# Interface variants of a minibinder against a DUF3168 protein

An aspartate on a target loop, surrounded by histidine and arginine side chains from the binder, marks this site on a DUF3168 domain-containing protein from Aurantimonadaceae. Every structure and outcome here is computed, with no laboratory measurement behind it.

Target sequence: MIVTEIEARLVERCHARFAIIGDAIGLAAVRDRPKASPAAYVVPIREVSGDNSRMTGVQQRTEIDVGVVIIVDNLSDALGAAAGQDLEVLKTAVRAALIGWQPASADDVITHVSGELTNAKGGTVWWEEQFAAAYYQEDS

Starting minibinder, 78 residues: SVAEDFQEALRRLEALRRILEQRGMSADDVSHNIERAHRRYAAMKTESARRGLVAYMRQQLEELLRSNGVSAEAVDAQ

Predicted complex (target, then binder):
Amino acid sequence: MIVTEIEARLVERCHARFAIIGDAIGLAAVRDRPKASPAAYVVPIREVSGDNSRMTGVQQRTEIDVGVVIIVDNLSDALGAAAGQDLEVLKTAVRAALIGWQPASADDVITHVSGELTNAKGGTVWWEEQFAAAYYQEDS
Amino acid sequence: SVAEDFQEALRRLEALRRILEQRGMSADDVSHNIERAHRRYAAMKTESARRGLVAYMRQQLEELLRSNGVSAEAVDAQ
Repeated sequence: MIVTEIEARLVERCHARFAIIGDAIGLAAVRDRPKASPAAYVVPIREVSGDNSRMTGVQQRTEIDVGVVIIVDNLSDALGAAAGQDLEVLKTAVRAALIGWQPASADDVITHVSGELTNAKGGTVWWEEQFAAAYYQEDS
Repeated sequence: SVAEDFQEALRRLEALRRILEQRGMSADDVSHNIERAHRRYAAMKTESARRGLVAYMRQQLEELLRSNGVSAEAVDAQ
């Protein structure tokens, strides 16, 4: 639910900046490069649940890290300078869309955790952003 | 309305899926796009967000048409 809400937020706020706004299935299908550039893929990274907060029944607060993998493929500038500028614009746009925004199913606003270059080869740059969110889980 | 535009964008993706199936081509990418569009639309609360989704769906259809060698006319004739 939160992952889909983040996808929808990026479509709303950033669709003009990305040729692809994908999901974990779409990212798993990427071999060397996406079919179109620039691309963003929203993927869950990790979930950790806290202790039960209730005496009767179950309620737990679950923290989730959500990744936004940004891939920039600029074949017209293999030096990386233009890709770096495009990447900085894209990072800023994603952060502006998500930081401080509270998804409907979330307990709190989204915060930024990290950004990391994960691949830079052949004019393609892979940059992974991570964001933290939280929600409550209850017994059915 | 945005709801009508969403349904038309969806109809075009469904038509592309049928064309690919009729030609014996993989429709997995199109099927995934359709499923994802439904989830995203349901998660959106404003007309502005849904308008952005429709714009994105149109963009994705153009790429899918190009990558599969299918004309917009073939889709619209379905």

Binder helix 2 faces that aspartate, D23, along with target E7 and K35. Binder helix 3 lies against target V11, E12 and H15, all helical, and hydrogen bonds to the backbone of target F18, A19 and I21. Each variant is built on and compared with the working design, meaning the best sequence up to that point.

## Helices 2 and 3 around target T4, E7 and V11

A to V at position 43 in the binder is predicted to strengthen binding greatly. The alanine, on helix 2, only grazes target T4, E5 and A8, whereas valine rests against T4 and E5. Its branched side chain probably fills space that a methyl group leaves open. Binder R36 loses its salt bridge to target D23, but V43 joins the working design.

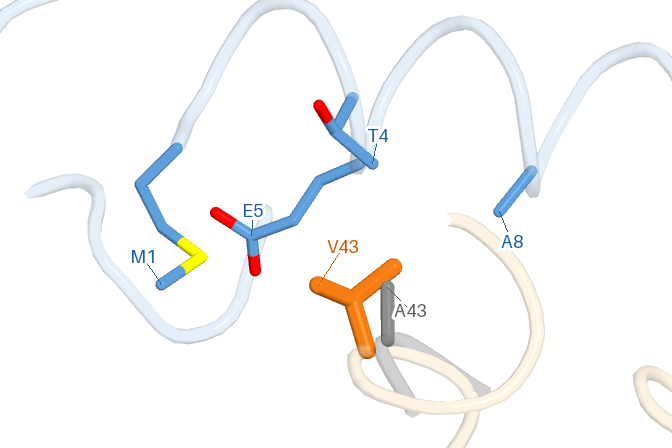
A to V at position 43 near target M1, T4, E5 and A8, with the old side chain gray, the new one orange and target residues blue. Dashes in these pictures mark polar contacts in a single prediction; some don't hold up in repeat predictions, and the text doesn't count them.

Judged against the working design, R to M at position 40 confers much weaker predicted binding. This helix 2 arginine lies against target E7 and V11, forms a salt bridge with E7 and hydrogen bonds to the I21 backbone. Methionine is long but lacks the charged, hydrogen-donating tip, which may explain why no reliable complex emerges. R40 stays.

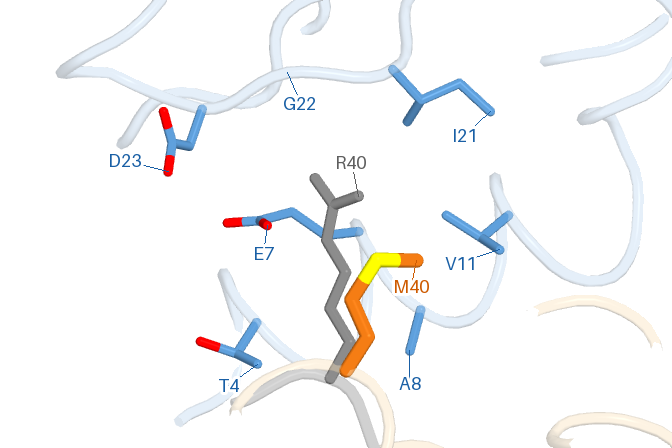
R to M at position 40, overlaid on the earlier pose, with target E7, V11 and I21.

Y to M at position 56 with Q to W at position 60 is strongly unfavorable in the prediction. Binder Y56 contacts target V11, H15 and I21 and hydrogen bonds to the I21 backbone, while binder Q60 bonds to the backbone of target A19. The variant cannot be placed with confidence and is dropped. Losing these backbone bonds is a plausible cause, though the two edits are not separated.

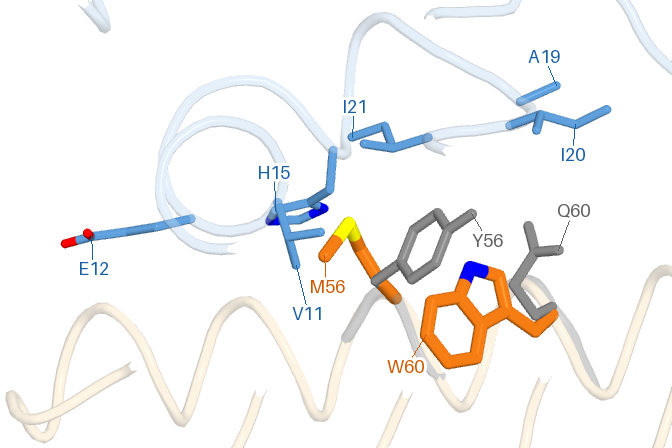
Y to M at position 56 and Q to W at position 60, overlaid on the earlier pose, with target V11, H15, A19 and I21.

Applied to the working design, R to E at position 40 with A to G at position 49 strongly disfavors predicted binding. No dependable binding mode is found, and neither edit is kept. Glutamate would put a negative charge beside target E7, the arginine's partner. Glycine removes the methyl group that meets target E12 and could also loosen helix 3.

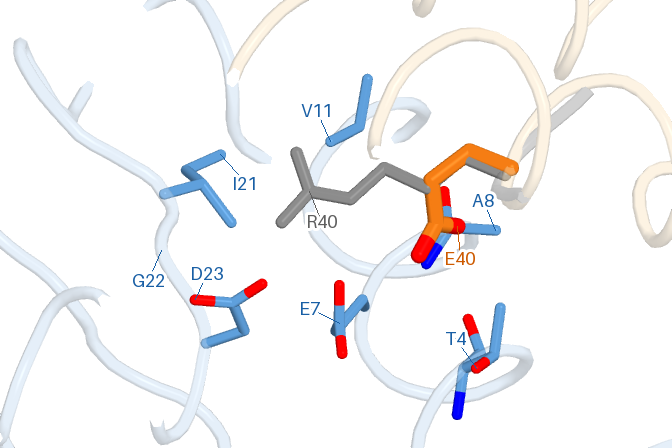
R to E at position 40, overlaid on the earlier pose, with target E7, V11 and D23.

R to I at position 40 is predicted to weaken binding sharply. The binder's placement becomes uncertain, and the edit is discarded. Isoleucine could in principle suit target V11, but it cannot replace the arginine's bonds to E7 and I21, which suggests that nonpolar contact alone is insufficient here.

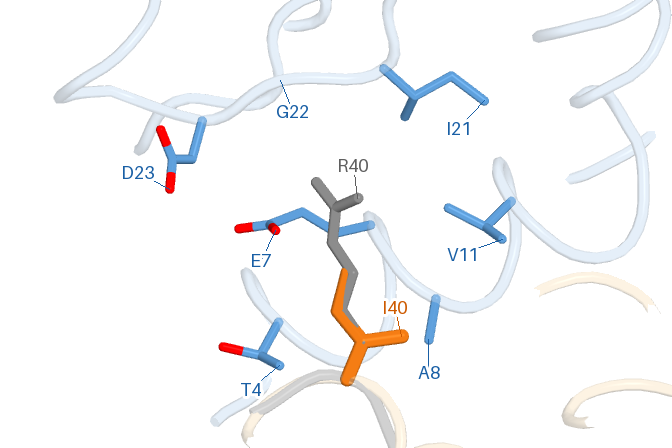
R to I at position 40, overlaid on the earlier pose, with target E7, V11 and I21.

## The acidic side chains of the target

Compared with the working design, S to D at position 48 confers improved predicted binding. The serine, on helix 3, hydrogen bonds to target E12, while the aspartate makes only glancing contact with it. These contacts do not explain the gain. Aspartate often stabilizes the start of a helix, so an effect within the binder is possible. D48 is carried forward.

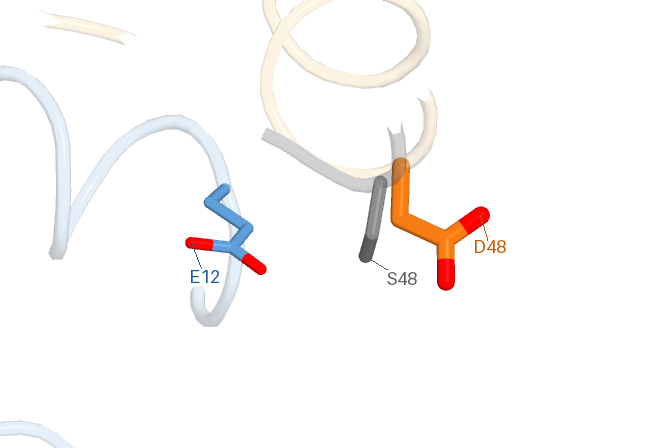
S to D at position 48, with target E12.

R to Q at position 36 with R to I at position 39 is computed to be highly unfavorable. Binder R36 leans on target D23, and R39 forms a salt bridge with it. In the variant, Q36 hydrogen bonds to D23 and I39 only brushes target T4. Binder H32 also loses its hold on target D23 and I25, and binder R40 no longer lies against E7. The cost may reflect this wider loosening of helix 2 and cannot be assigned to either edit. Both are dropped.

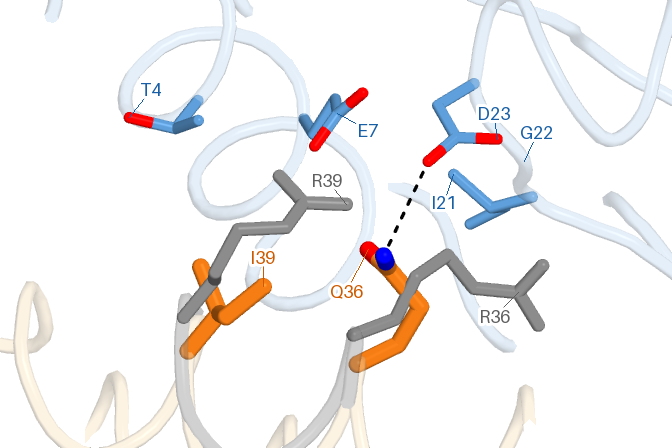
R to Q at position 36 and R to I at position 39, with target T4, E7 and D23.

In the working design, R to V at position 40 heavily disfavors modelled binding. Valine is short and nonpolar, so it presumably cannot span the gap to target E7 and the I21 backbone or bond to them as arginine does. No trustworthy complex results, and R40 is retained.

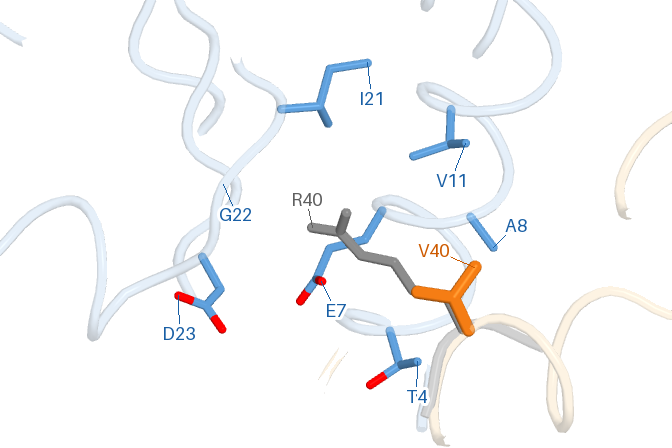
R to V at position 40, overlaid on the earlier pose, with target E7, V11 and I21.

## Along the target segment from F18 to D23

Q to V at position 60 leaves predicted binding about as it is. The glutamine's hydrogen bond to the target A19 backbone disappears and valine finds no lasting partner, while binder R36 regains its salt bridge to target D23. Either the backbone bond contributes little or the salt bridge offsets its loss. The working design keeps Q60.

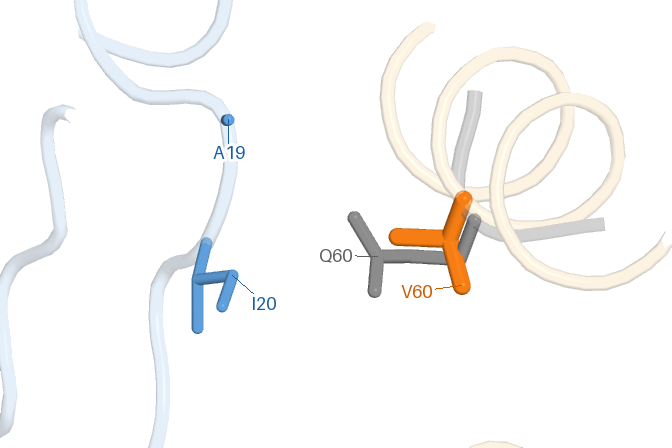
Q to V at position 60, with target A19 and I20.

Judged against the working design, Q to H at position 59 confers essentially no change in predicted binding. At this stage the glutamine only skims target H15 and F18, and histidine makes no consistent contact. There appears to be little to lose, and the edit is not adopted.

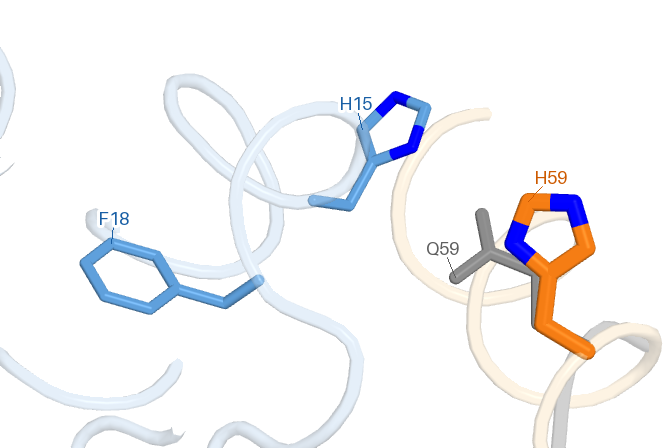
Q to H at position 59, with target H15 and F18.

R to D at position 36 with Q to L at position 59 is very unfavorable for computed binding. Where binder R36 rests on target D23, aspartate brings a like charge close. Leucine, much like the glutamine, hardly reaches target H15. Binder H32 also loses its hydrogen bond to D23, and binder R40 its packing against E7. Repulsion is the likely cause, although the edits are tested together. Neither is kept.

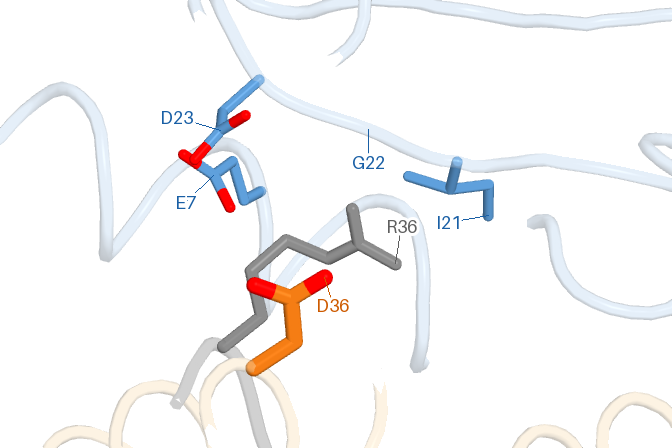
R to D at position 36, with target E7, I21, G22 and D23.

Applied to the working design, R to L at position 40 strongly disfavors predicted binding. Leucine keeps none of the arginine's contacts with target E7, V11 and I21, and the binder shifts on the target. Binder R36, V43 and L53 come away from target D23, E5 and V11, respectively. This suggests that R40, which stays, helps position the whole interface.

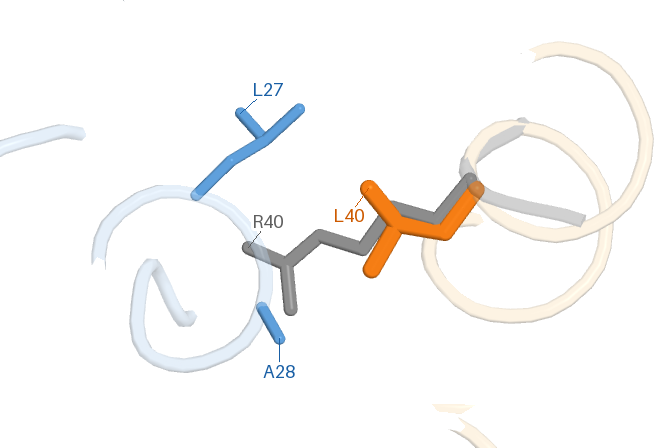
R to L at position 40, with the old binder overlaid on the new pose, near target L27 and A28.

## The face of helix 3 and the D23 loop

A to S at position 55 is predicted to leave binding roughly unchanged. Both side chains sit at the fringe of target H15, and the added hydroxyl apparently finds nothing useful to bond with. A55 remains.

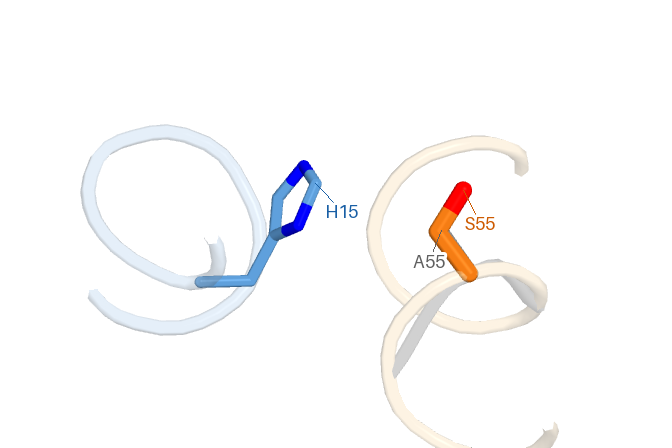
A to S at position 55, with target H15.

Relative to the working design, G to A at position 52 with E to I at position 63 confers better predicted binding. Glycine scarcely meets target V11 and H15, whereas alanine settles against target E12. Glutamate makes marginal contact with target K35, whereas isoleucine nestles against the target loop residues A19 and A36. Binder R36 regains its salt bridge to D23 as binder H32 loses its hydrogen bond there. Added packing and alanine's greater preference for helices could both contribute, but neither edit is isolated. Both are carried forward.

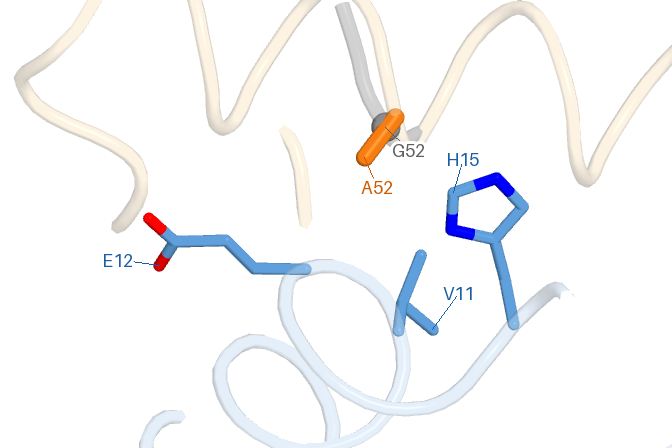
G to A at position 52, with target V11, E12 and H15.

R to E at position 36 is strongly unfavorable in the prediction. The arginine's packing and salt bridge with target D23 give way to two neighboring negative charges. The binder moves, and its L53 loses contact with target V11. Taken with the earlier aspartate variant, this single edit points to repulsion by D23, and it is discarded.

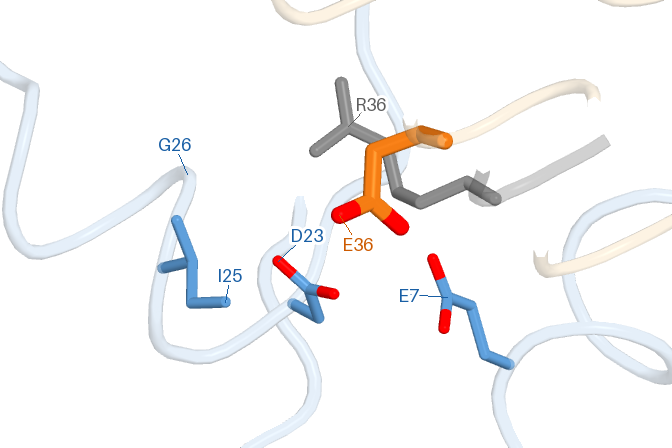
R to E at position 36, with target E7, D23, I25 and G26.

Applied to the working design, R to M at position 36 with R to N at position 39 is about neutral for predicted binding. Binder R36 gives up its salt bridge to target D23, and R39 its bridges to E7 and D23. Methionine instead lies along target G22 and D23, asparagine just reaches T4, and binder H32 gains packing and a hydrogen bond with D23. These contacts may compensate, so positive charge does not appear essential at either position. The working design is unchanged.

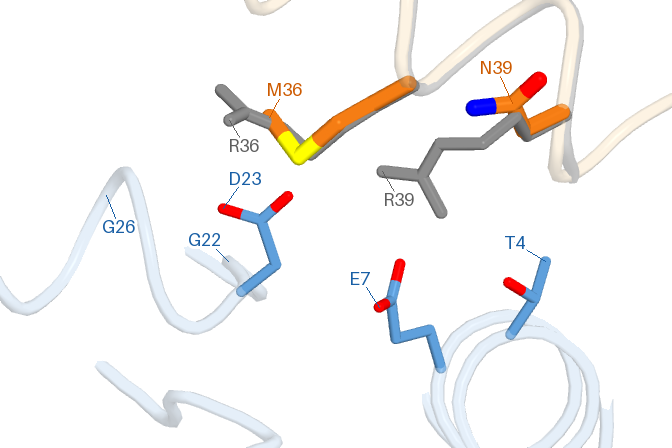
R to M at position 36 and R to N at position 39, with target T4, E7, G22 and D23.

## The whole interface

The best design overall carries A to V at position 43, S to D at position 48, G to A at position 52 and E to I at position 63. It is predicted to bind far better than the starting design, and its modelled interface is confident.

Final sequence: SVAEDFQEALRRLEALRRILEQRGMSADDVSHNIERAHRRYAVMKTEDARRALVAYMRQQLEILLRSNGVSAEAVDAQ

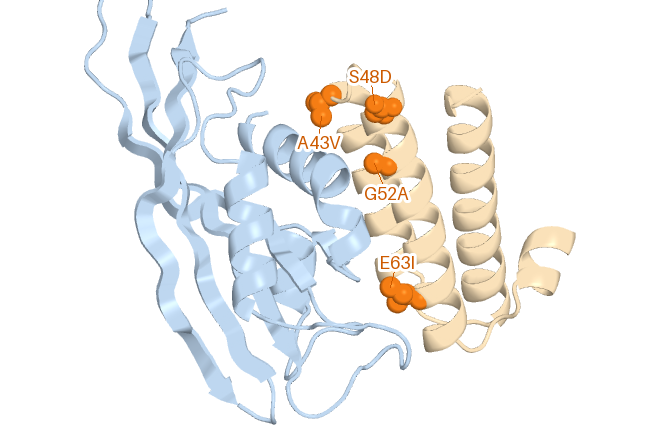
The final complex, with the target pale blue, the binder pale orange and side chains that differ from the start as orange spheres.

The predictions most clearly favor arginine at binder position 40, where it pairs with target E7, covers V11 and bonds to the I21 backbone. They also favor valine at 43 against target T4 and E5, aspartate at 48 for reasons the contacts leave open, and the combination of alanine at 52 against target E12 with isoleucine at 63 against A19 and A36. Tyrosine at 56 appears worth keeping for its ring packing and its bond to the I21 backbone, although it is changed only alongside position 60. Binder M44 and L53 add nonpolar contact with target V11, and binder D29 pairs with target K35, but these positions are untested.

Beside target D23, the predictions accept arginines at binder positions 36 and 39, or methionine with asparagine. Serine at 55, histidine at 59 and valine at 60 are each tolerated without benefit. The choices predicted to cost most are a nonpolar or acidic replacement at 40, an acidic side chain at 36, glutamine at 36 paired with isoleucine at 39, and methionine at 56 paired with tryptophan at 60.